Scientist: The target is a bacterial protein of peptidase inhibitor family I36, or possibly one domain of it. Its sequence is MSVAAAFTALAVPAAQASPIHVNSLSDCPNGRVCMWTEGNFAYAPTAYPAVSFRSLNPGDHDRVSSWANKTPYQYCLYDNGNKELLDTLSPGKSRRTMPEGTNDRADSYGRC

The starting design is a 63-residue minibinder: SELMQRLARFLQRNMPKLGKSFRRAMNGEEGEDGGQEPVMSPEEIMQLMMEREPEAMAKFFAQ

Where do the two meet?

Colleague: All the structures and binding effects here are computed rather than measured. A long binder loop, including Q36, E37, V39 and M40, runs along target residues T88 to R96 and makes backbone hydrogen bonds to G92 and S94. The binder's third helix lies over target P72 and Y73, and its second helix approaches target P91. Each trial alters the parent sequence, meaning the best design so far.

Scientist: What's the predicted effect of K17L on binding?

Colleague: Neutral. In the second helix, lysine only grazes target C112, and so does leucine. Binder S21 picks up a contact with target Q74, and binder L48 with target N30, but the new hydrophobic side chain itself finds little to cover. The parent sequence stays.

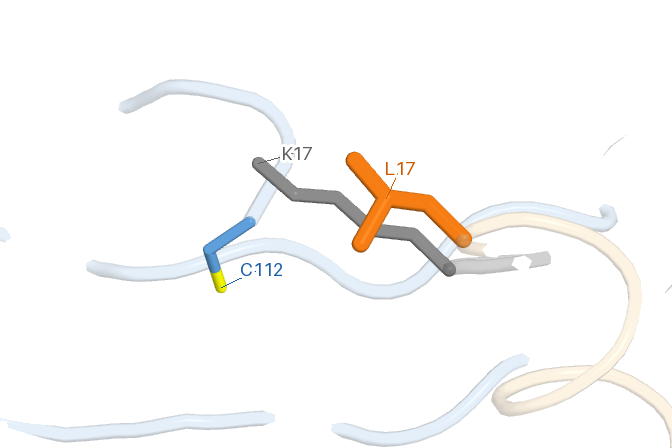
K17L near target C112, with the old binder overlaid on the new pose, the old side chain gray, the new one orange and target residues blue. Only one of the repeated predictions is pictured each time, with dashes for its possible hydrogen bonds; the text goes by what most predictions agree on, which may be fewer bonds.

Scientist: How does binding shift, if at all, with M40H?

Colleague: It's predicted to shift sharply downward. Methionine in the binder loop rests against target N30, K70 and G92, and its backbone hydrogen-bonds to G92. With histidine there is no reliable pose to inspect. A stiff, polar ring may be unable to follow a surface that suits a flexible, nonpolar chain.

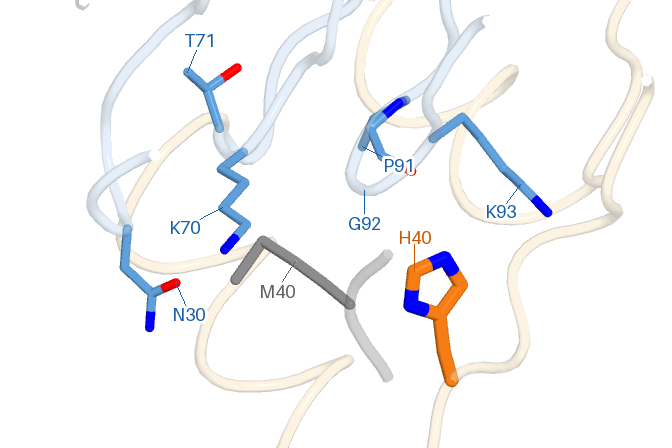
M40H superimposed on the parent's pose, with target N30, K70 and G92.

Scientist: Evaluate L48Y against the parent sequence.

Colleague: It probably underperforms. From the third helix, leucine contacts target G31, T71 and P72. Tyrosine keeps G31 and P72 but loses T71. The second helix gains contacts, while binder I45 leaves target P72 and binder Q36 loses its hydrogen bond to target T88. The larger ring seems to disturb how its neighbors sit.

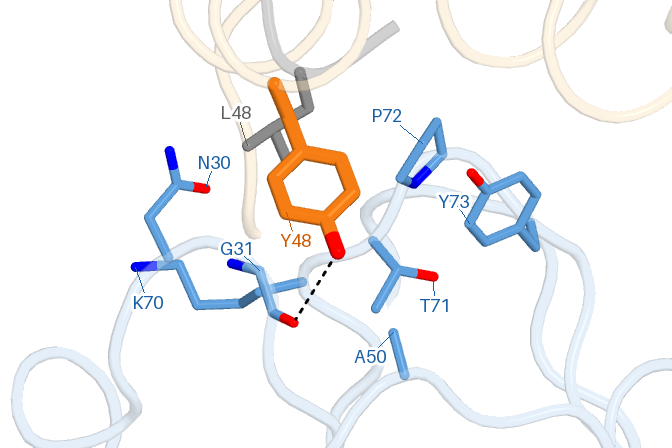
L48Y beside target G31, T71 and P72.

Scientist: What does R52V do to binding?

Colleague: The predicted effect is strongly positive. Arginine in the third helix lies against target P72 and Y73, but brings its positive charge close to target R111. Valine keeps both contacts without that repulsion, and a compact nonpolar group plausibly suits the proline and tyrosine rings. R52V joins the parent sequence.

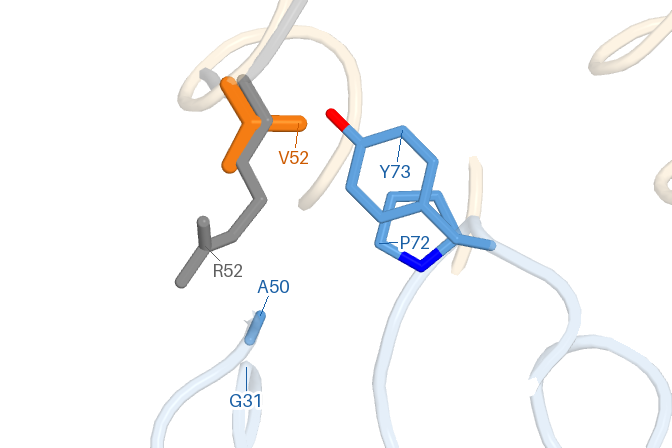
R52V next to target P72 and Y73.

Scientist: Which way does binding move with E37V?

Colleague: Far downward in the prediction. This loop glutamate hydrogen-bonds through the backbone with target S94, and both lies against target R96 and forms a salt bridge with it. The valine variant has no dependable pose. Valine can't pair with the arginine, which may be what holds this stretch of loop in place.

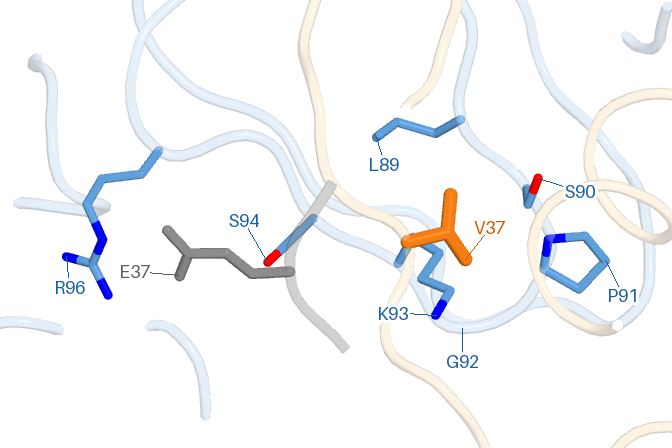
E37V overlaid on the parent's pose, with target K93, S94 and R96.

Scientist: How does R24D compare with the parent sequence?

Colleague: It probably matches it. Arginine in the second helix just brushes target Q74 and S90, and aspartate just brushes S90 and K93. A charge reversal with so little effect suggests a position on the fringe of the interface. The parent keeps R24.

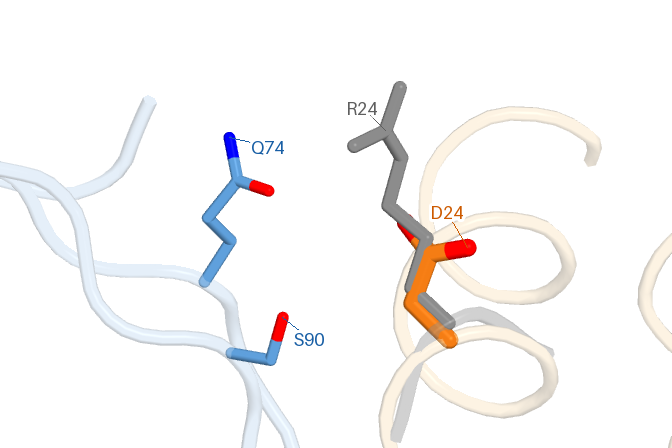
R24D near target Q74 and S90.

Scientist: What's the effect of K17L and P38N together?

Colleague: Positive, as modelled. Leucine 17 now settles against target Q74 and P91, where lysine had only a glancing contact with C112. In the loop, proline hardly reaches target G92 and K93, whereas asparagine hydrogen-bonds to K93. Binder L18 also moves onto target P72 and P91, and binder S21 hydrogen-bonds to the P91 backbone. K17L alone was neutral in an earlier parent and P38N isn't isolated, so neither can take the credit. Both are carried forward.

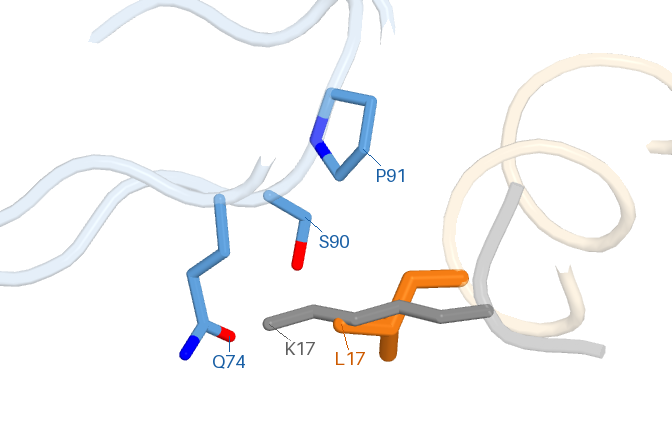
K17L with target Q74, S90 and P91, the old binder superimposed on the new pose.

Scientist: Does binding shift with E55D?

Colleague: It isn't predicted to shift appreciably. This position in the fourth helix has no lasting contact with the target as either acid, and the mutation only shortens the side chain while keeping its charge. E55 stays.

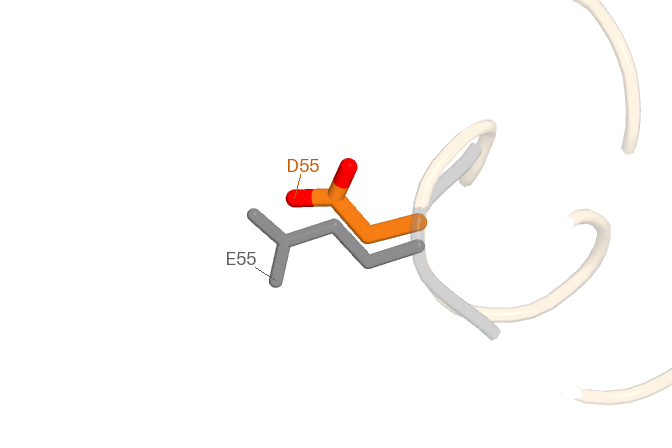
E55D, with no target residue close enough to draw.

Scientist: Assess L18F with Q36F against the parent sequence.

Colleague: The pair probably underperforms by a wide margin. Leucine 18 in the second helix rests on target P72 and P91. Glutamine 36 in the loop lies along target L89 and K93 and hydrogen-bonds to the S90 backbone. With two phenylalanines, no convincing pose emerges. Either ring could crowd its site, and phenylalanine lacks glutamine's hydrogen-bonding amide, but the two effects can't be separated.

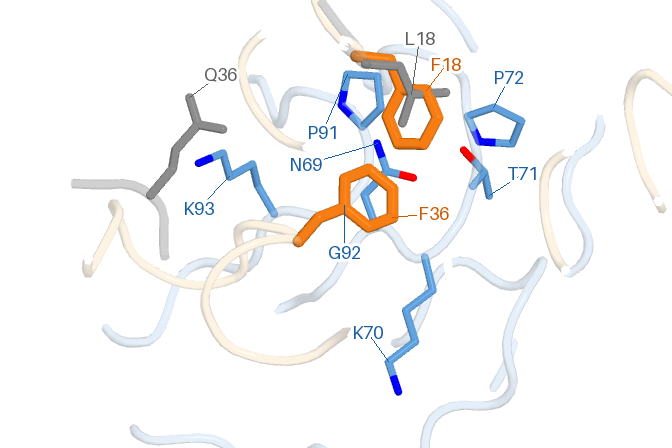
L18F and Q36F laid over the parent's pose, with target P72, P91 and K93.

Scientist: And the effect of V52Q?

Colleague: Strongly negative in the prediction. Valine sits against target P72, and the glutamine variant doesn't settle into a trustworthy pose. Glutamine is uncharged too, so removing arginine's charge can't be the whole explanation for the earlier gain. Valine's compact, nonpolar shape probably matters, though that doesn't explain why glutamine fares worse than arginine did.

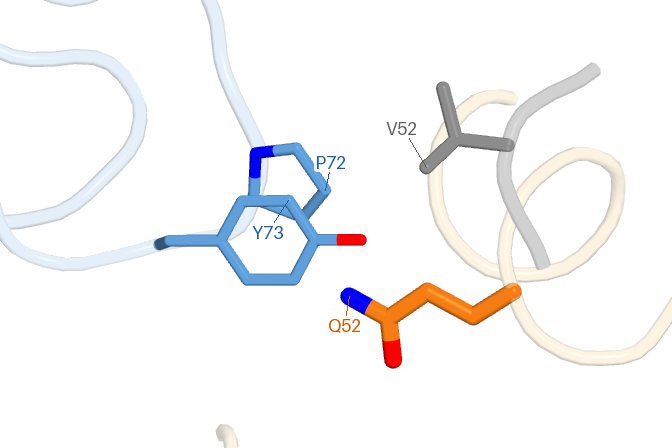
V52Q superimposed on the parent's pose, beside target P72 and Y73.

Scientist: How does binding change with Q36S?

Colleague: It's expected to shift downward. Serine only skims target L89 and K93, which glutamine covers, and the hydrogen bond to the S90 backbone disappears. Neighboring binder G35 also loses its backbone hydrogen bond to target R95. Serine is polar, but apparently too short for the job.

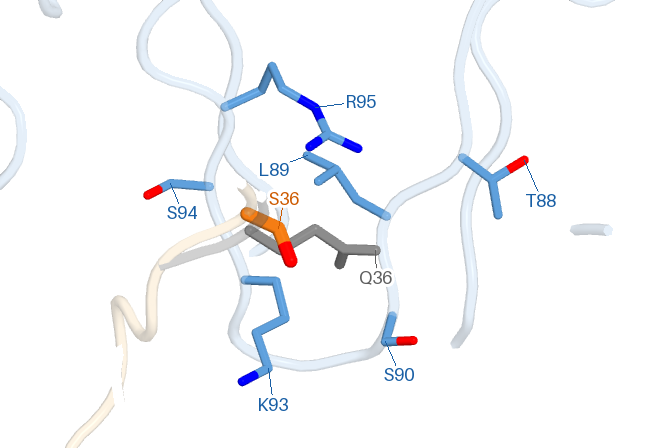
Q36S among target L89, S90, K93 and R95.

Scientist: Evaluate E53R against the parent sequence.

Colleague: It probably falls short. Glutamate, just past the third helix, hydrogen-bonds to target Y73, while arginine makes only a marginal contact there. A carboxylate is a good acceptor for a tyrosine hydroxyl, and arginine is mainly a donor, which may account for the drop.

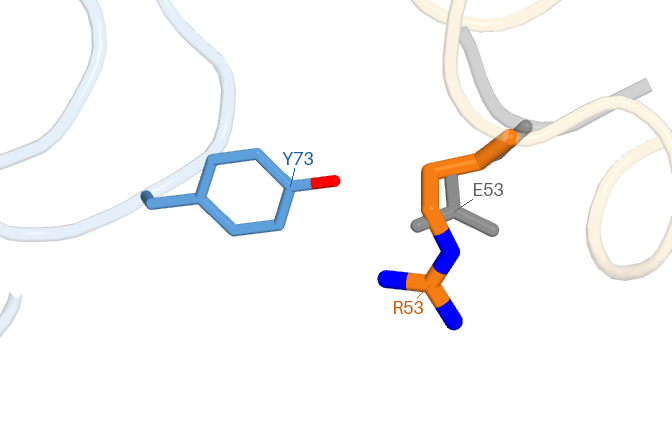
E53R beside target Y73.

Scientist: What's the effect of N38E?

Colleague: Strongly negative, as computed. Asparagine hydrogen-bonds to target K93. Glutamate instead bonds with the backbone of target S94 and forms a salt bridge with R96, the roles binder E37 has in the parent. The pose changes, E37 pairs with target K93, and binder G34 and G35 lose their hydrogen bonds to target R95. The loop seems to slip out of register, and its new salt bridges don't make up for that.

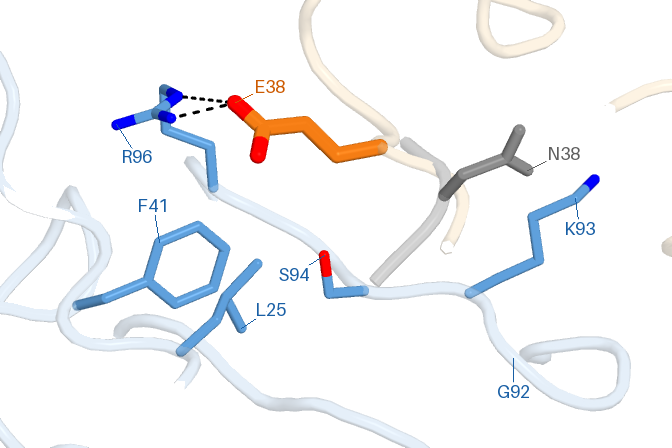
N38E with target K93, S94 and R96.

Scientist: How does binding shift with R24Y and M40A combined?

Colleague: Steeply downward in the model. Arginine 24 sits near the like charge of target K93 in this parent, and tyrosine has no stable contact. Alanine 40 makes a backbone hydrogen bond with target G92 but gives up methionine's packing against N30, K70 and G92, and the binder repositions. Since position 24 tolerated aspartate and position 40 didn't tolerate histidine, I suspect M40A, but this trial doesn't isolate it.

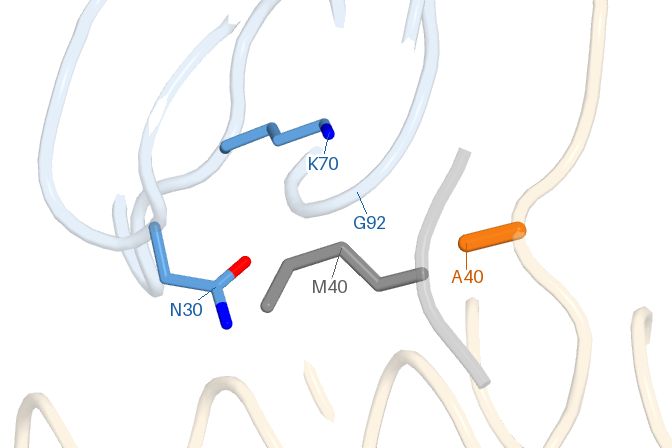
M40A near target N30, K70 and G92.

Scientist: How does Q36S with E53K compare?

Colleague: It probably does far worse than the parent sequence. Lysine 53 still hydrogen-bonds to target Y73 and adds a contact with P72. Serine 36, however, leaves glutamine's place by target L89, S90 and K93 for a backbone bond with R96. In the altered pose, binder E37 loses its backbone pairing with target S94, and binder G34 and G35 release R95. Q36S alone cost less, so E53K appears to add to the loss despite keeping a bond to Y73.

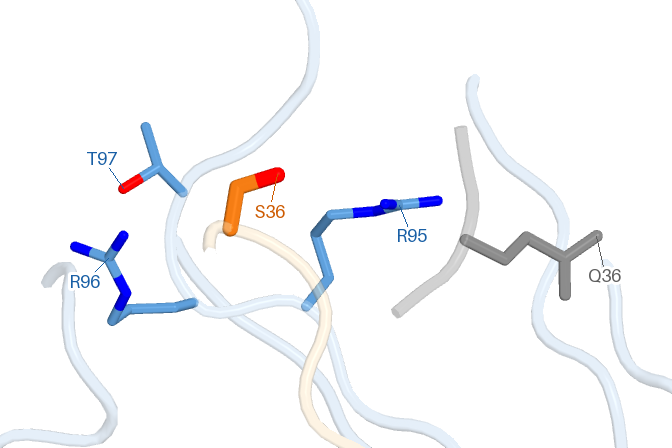
Q36S with target R95, R96 and T97, the old binder overlaid on the new pose.

Scientist: What's the predicted effect of L7F?

Colleague: Positive. Neither leucine nor phenylalanine at this position in the first helix keeps any contact with the target. Binder L48 gains a contact with target G31, but that hardly explains the result. The ring might improve the binder's own packing, though that is a guess. L7F enters the parent sequence.

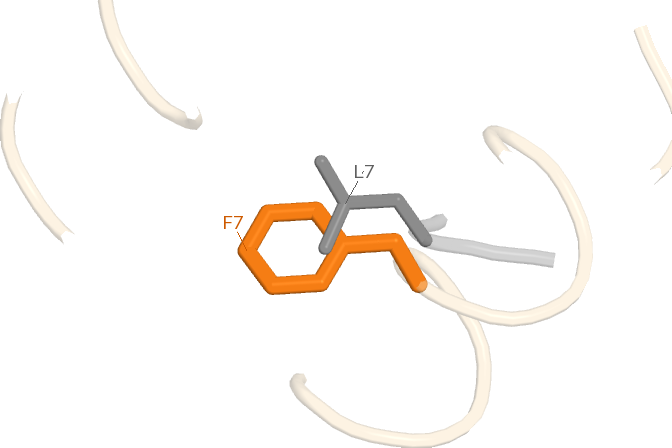
L7F, with no target residue within drawing range.

Scientist: Where does binding go with E37M?

Colleague: Far downward, by the prediction. Methionine holds none of glutamate's contacts with target S94 and R96. The binder moves, and its L17 and L18 come away from target P91. Both a short and a long nonpolar replacement have now fared poorly here, which points to the negative charge as the feature that matters.

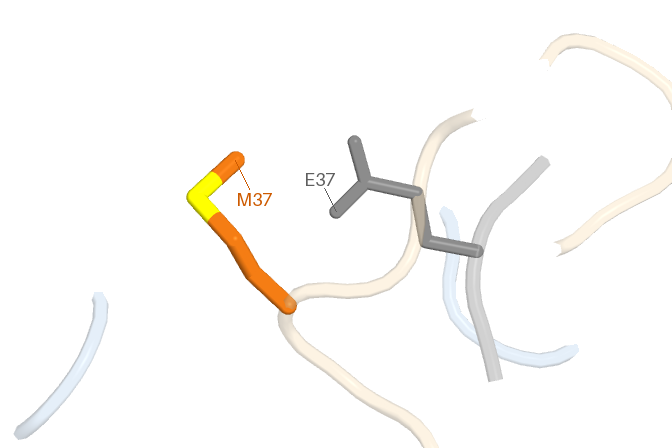
E37M, with the old binder superimposed on the new pose and no target residue near enough to show.

Scientist: Evaluate L17A with G35D.

Colleague: They probably underperform the parent sequence. Alanine 17 keeps target P91 but doesn't reach Q74 as leucine does. In the loop, aspartate 35 loses glycine's backbone hydrogen bond to target R95 and only grazes S94 and R95. Binder D33 also loses its salt bridge with target K93. The smaller contact surface or the loss of glycine's flexibility could be responsible, or both.

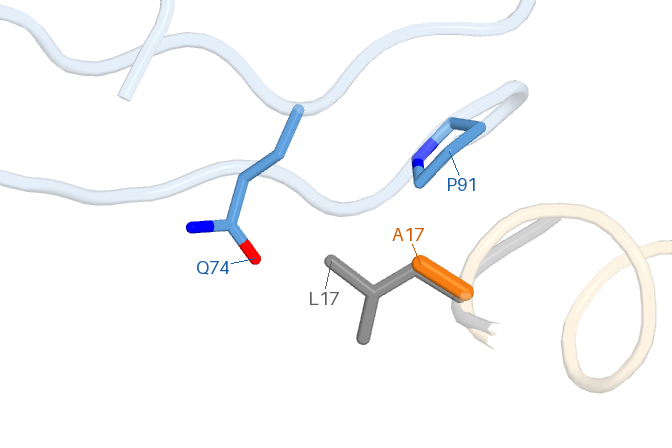
L17A beside target Q74 and P91.

Scientist: What does V39A do to binding?

Colleague: The predicted effect is strongly negative. Valine nestles among target L25, K70, G92, K93 and S94, with its backbone bonded to G92. Alanine is left with a backbone hydrogen bond to target N30 in a displaced pose, and binder L17 and L18 lose P91. Valine's branched side chain probably anchors the loop by filling a hollow that alanine can't. The parent keeps V39.

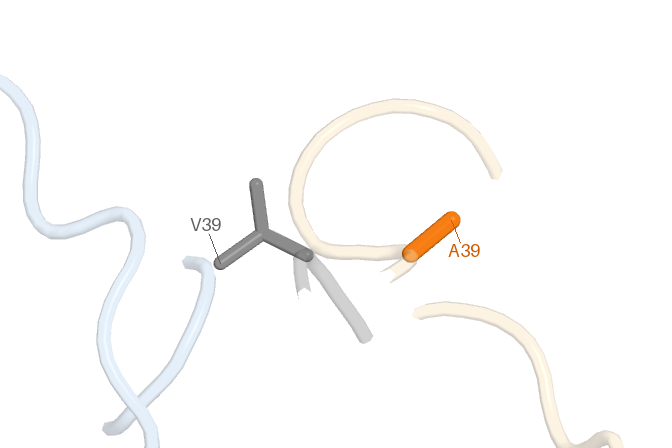
V39A, with the old binder laid over the new pose and no target residue close enough to draw.

Scientist: Which design comes out best overall?

Colleague: The one carrying L7F, K17L, P38N and R52V. It is predicted to bind far better than the starting design, with a confidently modelled interface. Its sequence is SELMQRFARFLQRNMPLLGKSFRRAMNGEEGEDGGQENVMSPEEIMQLMMEVEPEAMAKFFAQ

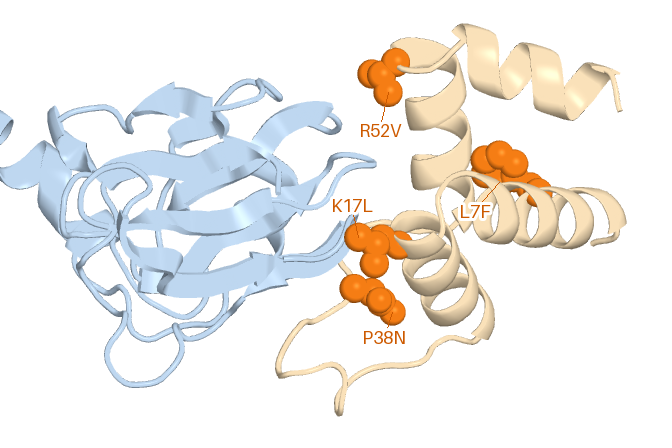
The final complex, with the target pale blue, the binder pale orange and the side chains that differ from the start shown as orange spheres.

Scientist: So what does this target want from a binder?

Colleague: The predictions favor a loop held in register along target L89 to R96. That means an acid at binder position 37 for target R96, a branched nonpolar residue at 39 for the hollow by L25 and K70, and methionine at 40 against N30, K70 and G92. Position 36 appears to need glutamine's length and amide to reach the S90 backbone. The best design also has glycines at 34 and 35 bonding to target R95, and a neutral asparagine at 38 bonding to K93.

Around target P72 and P91, the predictions favor aliphatic side chains: valine at binder position 52, leucine at 48 and, on less direct evidence, leucines at 17 and 18. Glutamate at 53 suits target Y73. Binder positions 24 and 55 tolerate aspartate, and phenylalanine at 7 is favored for reasons the interface doesn't reveal.

They weigh against removing the charge at 37, adding a competing glutamate at 38, shrinking 36 or 39, putting histidine at 40 or tyrosine at 48, and placing long polar or positively charged side chains at 52 or positive ones at 53.